Nanobody substitutions against an archaeal DUF655 domain-containing protein

Target, a DUF655 domain-containing protein from Archaea: MHRSFERVYENVAYVLDYLPTGYPHDTRPLSLREPILQLVGRDYFMLLEAVPRKTFKDFKLHERVVVGRARVKVDRITRRLTYDELTSTAKTELPYAIVEIIKETEDRFVKFLNTCSLVSMRTHALELLPGIGKKTAMKILEERRRAPFKSLEDFKKRTGISNVMDILVERIVEEIKGKTRHYFFVYRPLAQR

Starting nanobody, numbered sequentially along the chain: QVQLVESGGGLVQAGGSLRLSCAASGISISSLAMAWYRQDPGKQRALVARIFTGGSTDYDDSVKGRFTISRDNAKNTVHLQMNSLKPEDTAVYYCNALNLNSAQDYWGQGTQVTVSS

In silico complex, binder last:
């Protein structure tokens, strides 16, 4: 039994790779192969395979493209991808695309830092961020209690955690890989699959 | 002045091993994603392995199971353990550091790895 993914879908994505003659393992004649895009979605970090419209033959890595109803350069989304289905180029570019997404949607991550709470009796959500242990999480919570963080820059200045972008990118990549028990940023259907 | 200095390259027989080292100075790697890239003549650099600040790793499919990237933040070094080497692994290998907060890239000068059959 499958749940509908149409309730949650991406409107904007970033280009991870462009394969103008499709996948190299495709054995069909070139006239039957479609160009392929591999993308990461802005709102849910879904990895997407797409076919560009025939009139668009150049795509830049990390290019922002509309994939929802107002799409222009993208003809259609063909499927969701797993991390391991990404090309080597796409895997290389994924952290950089995530940085662009975080910059575009900074308020979402600031809200997460200001509002995240316990995930269990003994574990705070902050402790699940790479390199953040209980002691560091307590320091973050103390600063948060004094005043909400206004930006990622404010977070860095007040906590001394200068690599917050690296931490967020690493966490999102781990969630995309399915290597985490909790999903803070990446949309994942409930375990009905 | 930020510097990345690679060492450990050289000539090795197929099936052999090498351990590349990258020593950083002028910056602490504890807050940086670190990587090894390779460059073949006439081609752009390609990612071989990456390690994030929290220790998560990525590998090119061609080296999975044979190469291991690691970091030692206390010594400010990154390593690439290269096992079961093949002639196809012959390339110049570069250490790379990226501060994702500032988008500043740092590159080493490269070290030659040559694998003979």
């Amino acid at each position: 039994m499958h749940r509908s993914f149409e309730r949650v879908y991406e409107n904007v994505a970033y280009v991870l790779d462009y394969l103008p003659t499709g996948y190299p393992h495709d054995t069909r004649p070139l006239s039957l192969r479609e160009p392929i895009l591999q993308l990461v979605g802005r709102d849910y970090f879904m990895l997407l395979e797409a076919v560009p419209r025939k009139t668009f033959k150049d795509f830049k890595l990390h290019e922002r493209v509309v994939v929802g109803r107002a799409r222009v350069k993208v003809d259609r989304i063909t499927r969701r991808l797993t991390y391991d289905e990404l090309t080597s180029t796409a895997k290389t570019e994924l952290p950089y695309a995530i940085v662009e997404i975080i910059k575009e949607t900074e308020d979402r991550f600031v809200k997460f830092l200001n509002t995240c709470s316990l995930v269990s009796m003994r574990t705070h959500a902050l402790e699940l961020l790479p390199g953040i242990g209980k002691k560091t999480a307590m320091k973050i919570l103390e600063e948060r209690r004094r005043a909400p963080f206004k930006s990622l820059e404010d977070f860095k200045k007040r906590t001394g955690i200068s690599n917050v972008m690296d931490i967020l990118v690493e966490r999102i990549v781990e969630e995309i890989k399915g290597k985490t028990r909790h999903y803070f940023f990446v949309y994942r259907p409930l375990a009905q699959r | 002045q930020v510097q990345l200095v690679e060492s450990g390259g050289g000539l090795v027989q197929a099936g052999g091993s090498l351990r590349l080292s990258c020593a950083a100075s002028g910056i602490s790697i504890s807050s940086l994603a670190m990587a090894w890239y390779r460059q073949d003549p006439g081609k752009q650099r390609a990612l071989v392995a990456r390690i994030f600040t929290g220790g998560s790793t990525d590998y090119d499919d061609s080296v999975k199971g044979r190469f291991t990237i690691s970091r030692d933040n206390a010594k400010n070094t990154v390593h690439l353990q290269m096992n079961s080497l093949k002639p196809e692994d012959t390339a110049v290998y570069y250490c790379n550091a990226l501060n994702l907060n500032s988008a500043q890239d740092y590159w080493g000068q490269g070290t030659q790895v040559t694998v003979s059959s």

All structures and outcomes here come from computational prediction, with no assay behind them.

The first step applies R50→G and G54→K to the nanobody's CDR2. R50 hydrogen-bonds to the backbone of target T92 and rests against target P95, while the G54 backbone bonds to target E170. The pair is predicted to be strongly deleterious, so the starting design remains the current lead. No reliable binding mode emerges, and either substitution could be responsible.

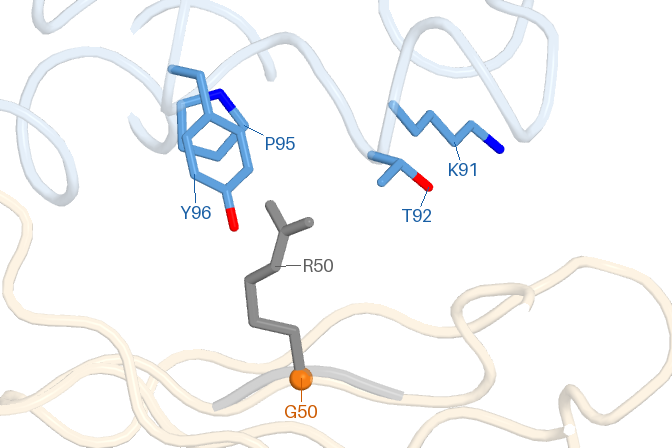
R50→G overlaid on the lead's pose near K91, T92, P95 and Y96, with the old side chain gray, the new one orange and target residues blue. Dashes in these pictures mark polar contacts in a single prediction; the discussion ignores those that don't recur across predictions.

Next come S30→I in CDR1 and D58→E in the CDR2 region. S30 has no consistent partner, whereas D58 hydrogen-bonds to target Y83 and forms a salt bridge with target K177. The predicted effect is strongly deleterious, and the complex becomes uncertain. Glutamate keeps the charge but reaches farther, which may fit poorly, though its effect cannot be separated from that of I30.

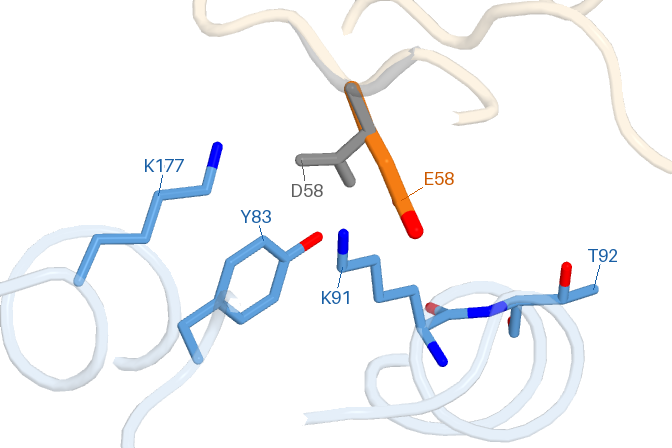
D58→E overlaid on the lead's pose near target Y83, K91 and K177.

L32→H changes a CDR1 residue that only grazes target D166, and G54→I replaces the glycine bonded to target E170. Together they are predicted to be strongly deleterious, with no dependable placement on the target. A branched side chain may distort the CDR2 turn, since glycine allows backbone angles that other residues resist.

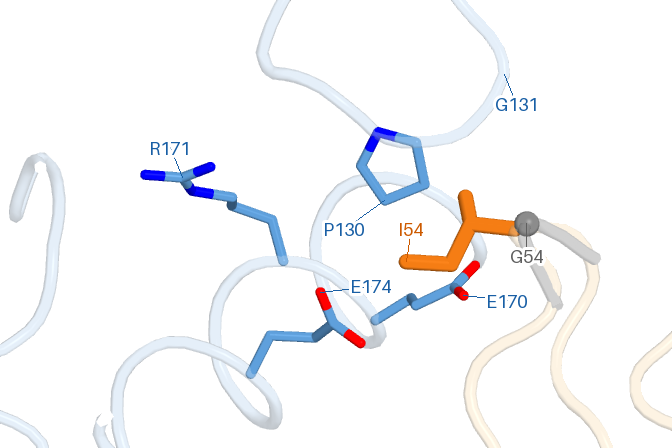
G54→I overlaid on the lead's pose near target P130, E170 and E174.

F52→L, on its own, replaces the CDR2 ring that lies against target P95 and E170. It is predicted to be strongly deleterious, leaving the binding mode unresolved. Leucine is still hydrophobic, so the site probably needs the size or flat face of the ring.

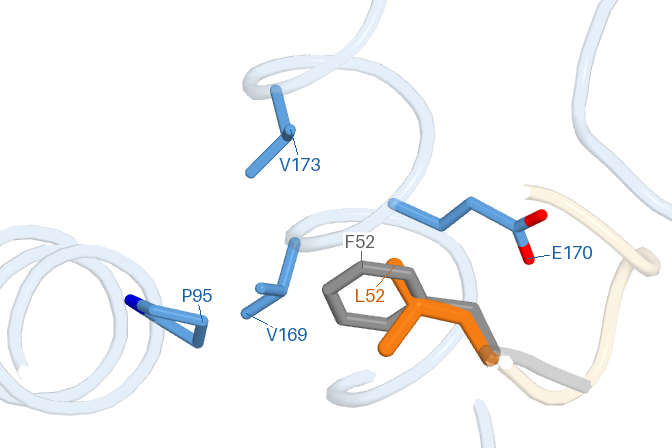
F52→L overlaid on the lead's pose near target P95, V169, E170 and V173.

G54→K returns, now with N101→F in CDR3. Besides G54's bond to target E170, this involves N101's hydrogen bonds to target D166 and the backbones of S162 and M165, and its packing against N163 and M165. The prediction is strongly deleterious, without a trustworthy structure. Phenylalanine cannot make those side-chain bonds, but K54 may be disruptive enough alone.

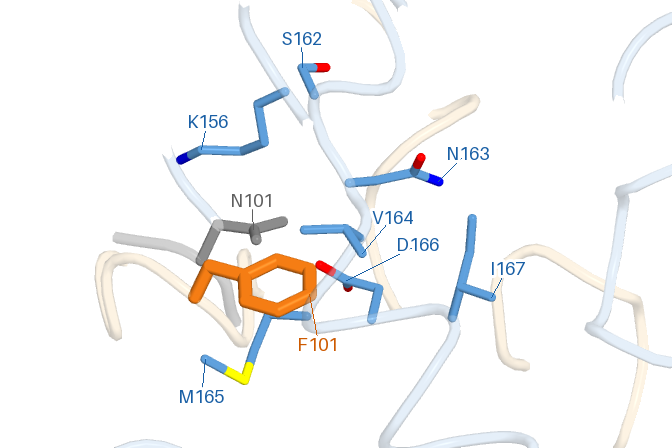
N101→F overlaid on the lead's pose near target S162, N163, M165 and D166.

The following step pairs G54→L with L100→R, whose CDR3 leucine sits against target V99, D166 and V169. This combination is predicted to be strongly deleterious, and no clear docking arrangement results. Burying a charge against valines is a plausible cost, as is losing the glycine next to target E170.

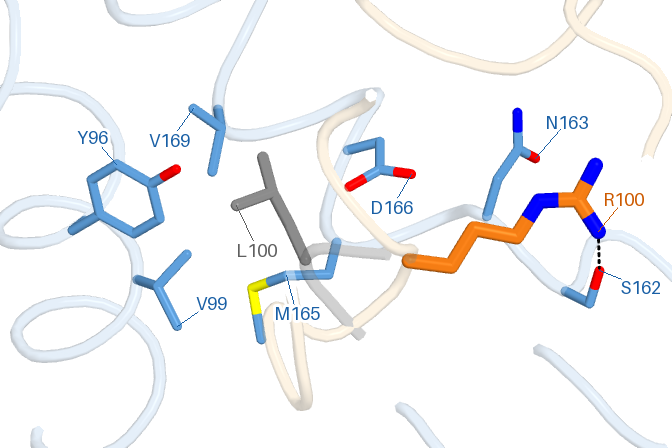
L100→R near target Y96, V99, D166 and V169.

L32→Y and G54→S revisit the light touch on target D166 and the backbone bond to target E170. They are predicted to be strongly deleterious, with the nanobody's position again uncertain. Even a small serine may be too much at position 54, although every substitution there comes with a second change, so the need for glycine is an inference.

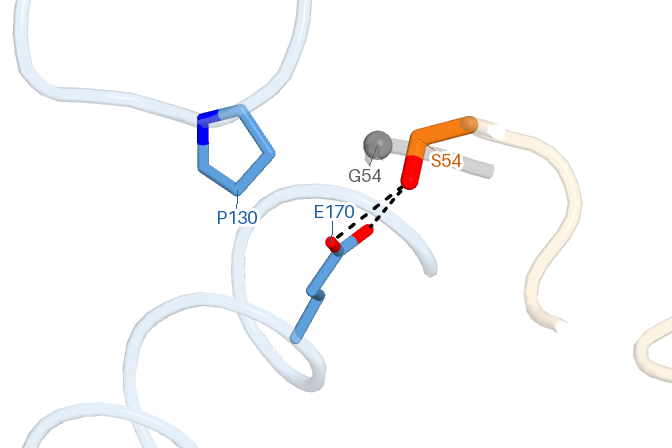
G54→S near target P130 and E170.

T53→S alters a CDR2 residue that brushes target N163, D166 and E170, and N101→D puts a charge on the residue bonded to target S162, M165 and D166. The pair is predicted to be strongly beneficial and becomes the current lead. S53 hydrogen-bonds to target N163 and D166. D101 gains a salt bridge with target K156, bonds to the backbones of V164 and M165, and still packs against N163 and M165. Dropping a methyl group may let residue 53 settle closer while the new acid finds a complementary charge, but the gain belongs to both together.

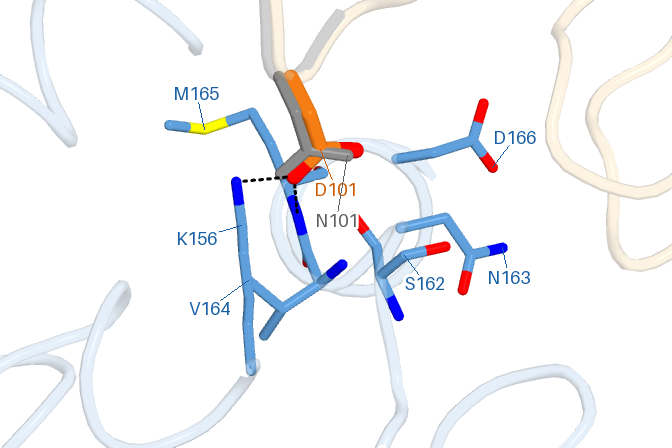
N101→D near target K156, N163, V164 and M165.

On this new background, S31→Q lengthens a CDR1 residue resting on target N163, and S53→R replaces the serine bonded to N163 and D166. The result is predicted to be strongly deleterious. Q31 adds a hydrogen bond to target N163, and R53 reaches the backbone of P130 while lying along N163, D166 and I167. However, the serine's bonds vanish, R50 releases target T92, and D101 ends up near the like-charged target D166. The longer side chains probably shift the fit.

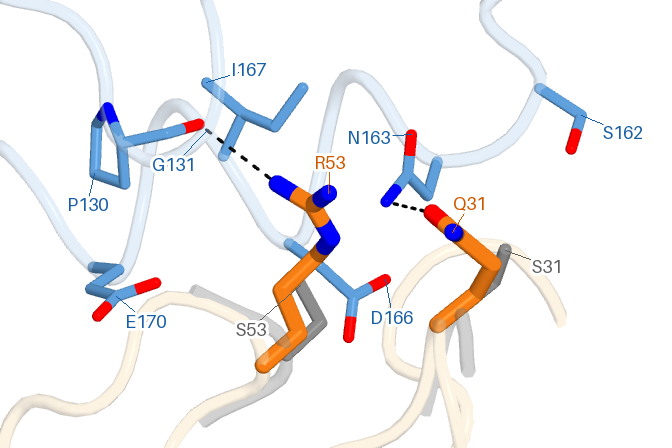
S53→R and S31→Q near target P130, N163, D166 and I167.

D101→T alone removes the acid that pairs with target K156 and contacts N163, V164 and M165. A deleterious effect is predicted. T101 hydrogen-bonds to target D166 instead, and S53 loses its bonds to that residue. This suggests that a neutral hydroxyl is a poor replacement for the salt bridge and backbone bonds.

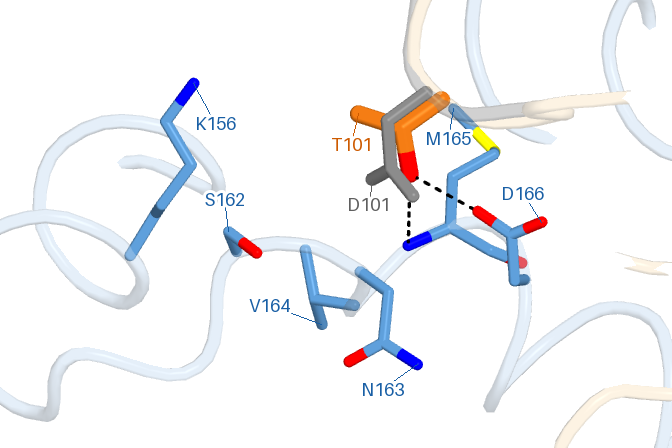
D101→T near target K156, M165 and D166.

S53→D and D101→N move the negative charge from the partner of target K156 to the partner of target N163 and D166. The swap is predicted to be strongly deleterious and yields no credible complex. The starting design docks with N101, so repulsion between D53 and target D166 is a likely addition to the cost of the lost salt bridge.

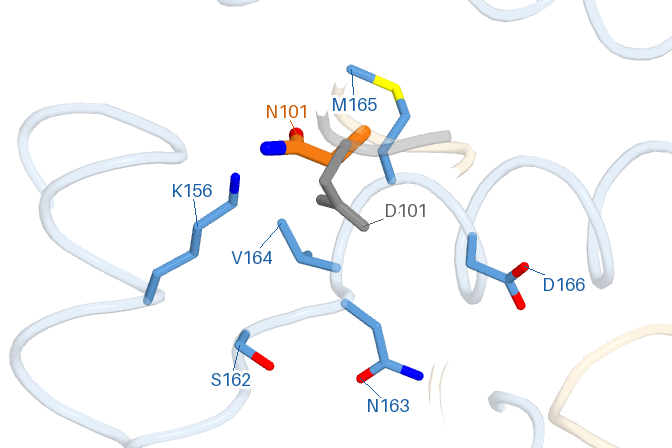
D101→N overlaid on the lead's pose near target K156, N163 and M165.

L100→F enlarges the CDR3 side chain lying on target V99, D166 and V169. It is predicted to be beneficial and joins the current lead. F100 keeps those contacts, extends to target P95 and Y96, and bonds to D166 through its backbone. The ring appears to fill this largely hydrophobic patch between helices more completely, outweighing the loss of S53's bonds to target D166.

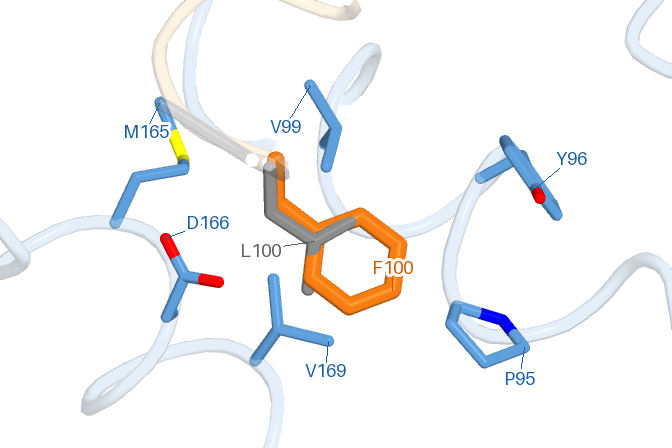
L100→F near target P95, Y96, V99, D166 and V169.

D58→P and D101→Y replace two acids, one engaging target Y83 and K177, the other K156 and M165. This step is predicted to be strongly deleterious, with no settled binding mode. Proline may strain the strand leaving CDR2, and tyrosine is bulky and lacks the charge to pair with target K156.

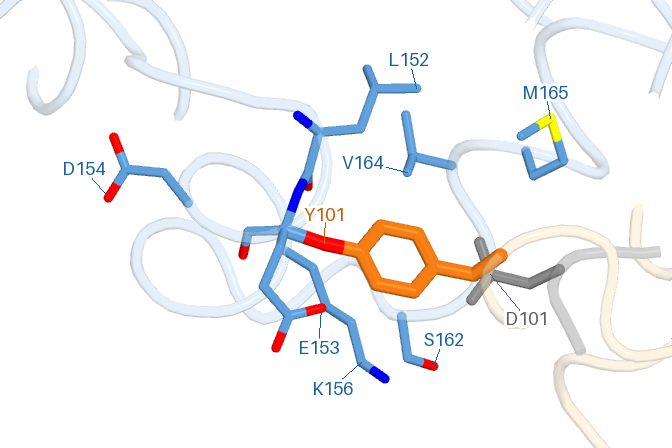
D101→Y overlaid on the lead's pose near target K156, S162 and M165.

S31→D adds a charge against target N163, while D58→E again lengthens the partner of target Y83 and K177. The predicted outcome is deleterious. D31 stays against target N163, but E58 only skims Y83, K91, P95, V173 and K177. Either acid may pay for shedding water without gaining a good partner.

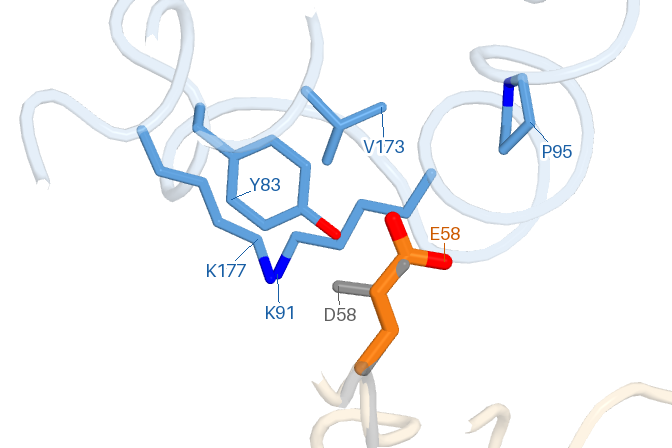
D58→E near target Y83, K91, P95, V173 and K177.

R50→K keeps the positive charge on the residue bonded to the backbone of target T92. It is predicted to be deleterious. K50 makes only glancing contact with target T92 and P95, although the A33 and S53 backbones gain bonds to target D166 and F52 reaches V169. Arginine's broader end group may fit better, but the contacts do not fully explain the result.

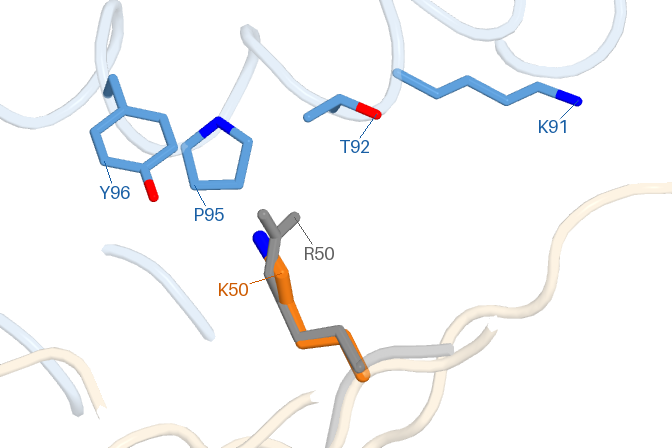
R50→K near target K91, T92, P95 and Y96.

S31→D is then combined with F52→D, changing the contact with target N163 and the ring that now covers target P95, E170 and V173. The pair is predicted to be strongly deleterious, and the docking becomes unreliable. D52 is the likelier cause, since it removes the ring and puts an acid beside target E170.

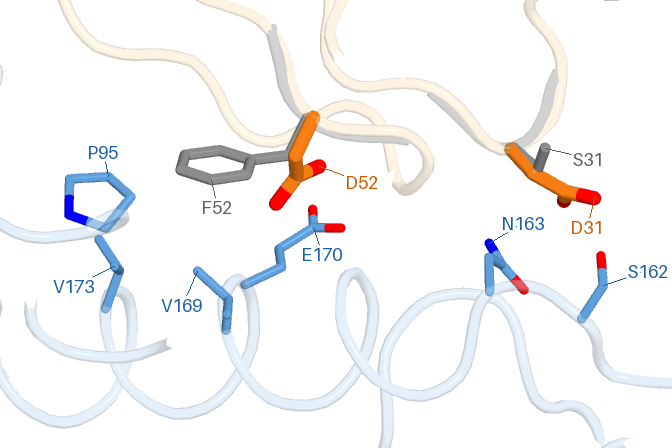
F52→D and S31→D overlaid on the lead's pose near target P95, N163, E170 and V173.

S31→T adds a methyl group beside target N163, and D58→I removes the acid bonded to target Y83 and K177. This step is predicted to be beneficial, and both substitutions enter the current lead. T31 still rests on target N163, I58 lightly touches Y83, K91, P95 and V173, and R50 loses its bond to T92. A nonpolar residue may suit the surroundings of position 58, but the contacts offer little explanation and neither substitution is isolated. The D58 salt bridge and the R50 bond appear dispensable here.

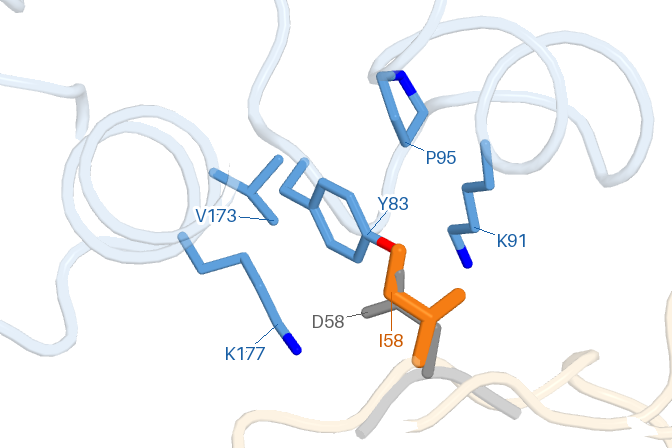
D58→I near target Y83, K91, P95 and V173.

F52→N and D101→F change the ring on target P95, E170 and V173 and the acid at target K156 and M165. A strongly deleterious effect is predicted, with no convincing complex. Both positions also fare poorly under single substitutions, so lost packing and lost charge pairing may each contribute.

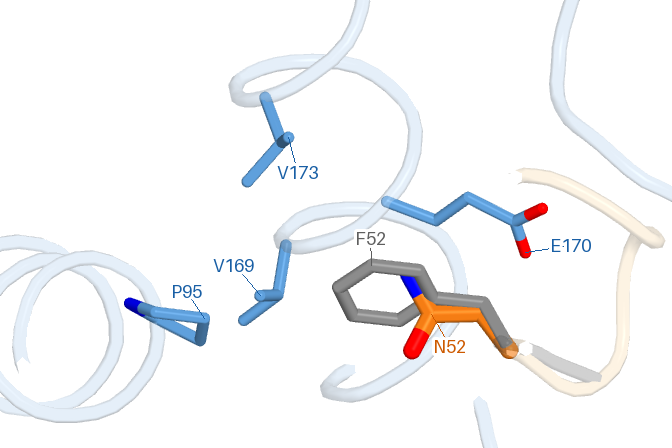
F52→N overlaid on the lead's pose near target P95, V169, E170 and V173.

The best design overall carries S31→T, T53→S, D58→I, L100→F and N101→D, which together are predicted to be strongly beneficial relative to the start.

Final nanobody: QVQLVESGGGLVQAGGSLRLSCAASGISISTLAMAWYRQDPGKQRALVARIFSGGSTIYDDSVKGRFTISRDNAKNTVHLQMNSLKPEDTAVYYCNALNFDSAQDYWGQGTQVTVSS

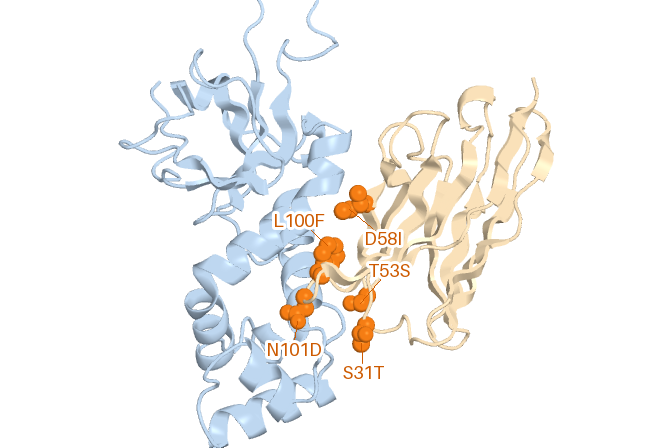
The final complex, with the target pale blue, the nanobody pale orange and side chains that differ from the start as orange spheres.

The predictions favor a binder that lays aromatic rings on this target's helices: F52 against target P95, E170 and V173, and F100 against P95, Y96, V99 and D166, with L98 also on Y96. They favor an acid at binder position 101 for target K156, a small hydroxyl at 53 for N163, and an intact G54–G55–S56 turn whose backbone bonds to E170, with S56 also reaching E174. Arginine is preferred to lysine at 50, and T31 and I58 are favored as a pair. In the modelled complex, the binder's T57 backbone meets target K177, and framework residues L47, D60, D61 and K64 meet target T92, S88, K91 and D84, respectively.

The predictions disfavor losing the ring at 52 or the acid at 101. With less certainty, because these changes come in pairs, they also disfavor any side chain at 54, long or charged residues at 53, arginine at 100, and glutamate or proline at 58.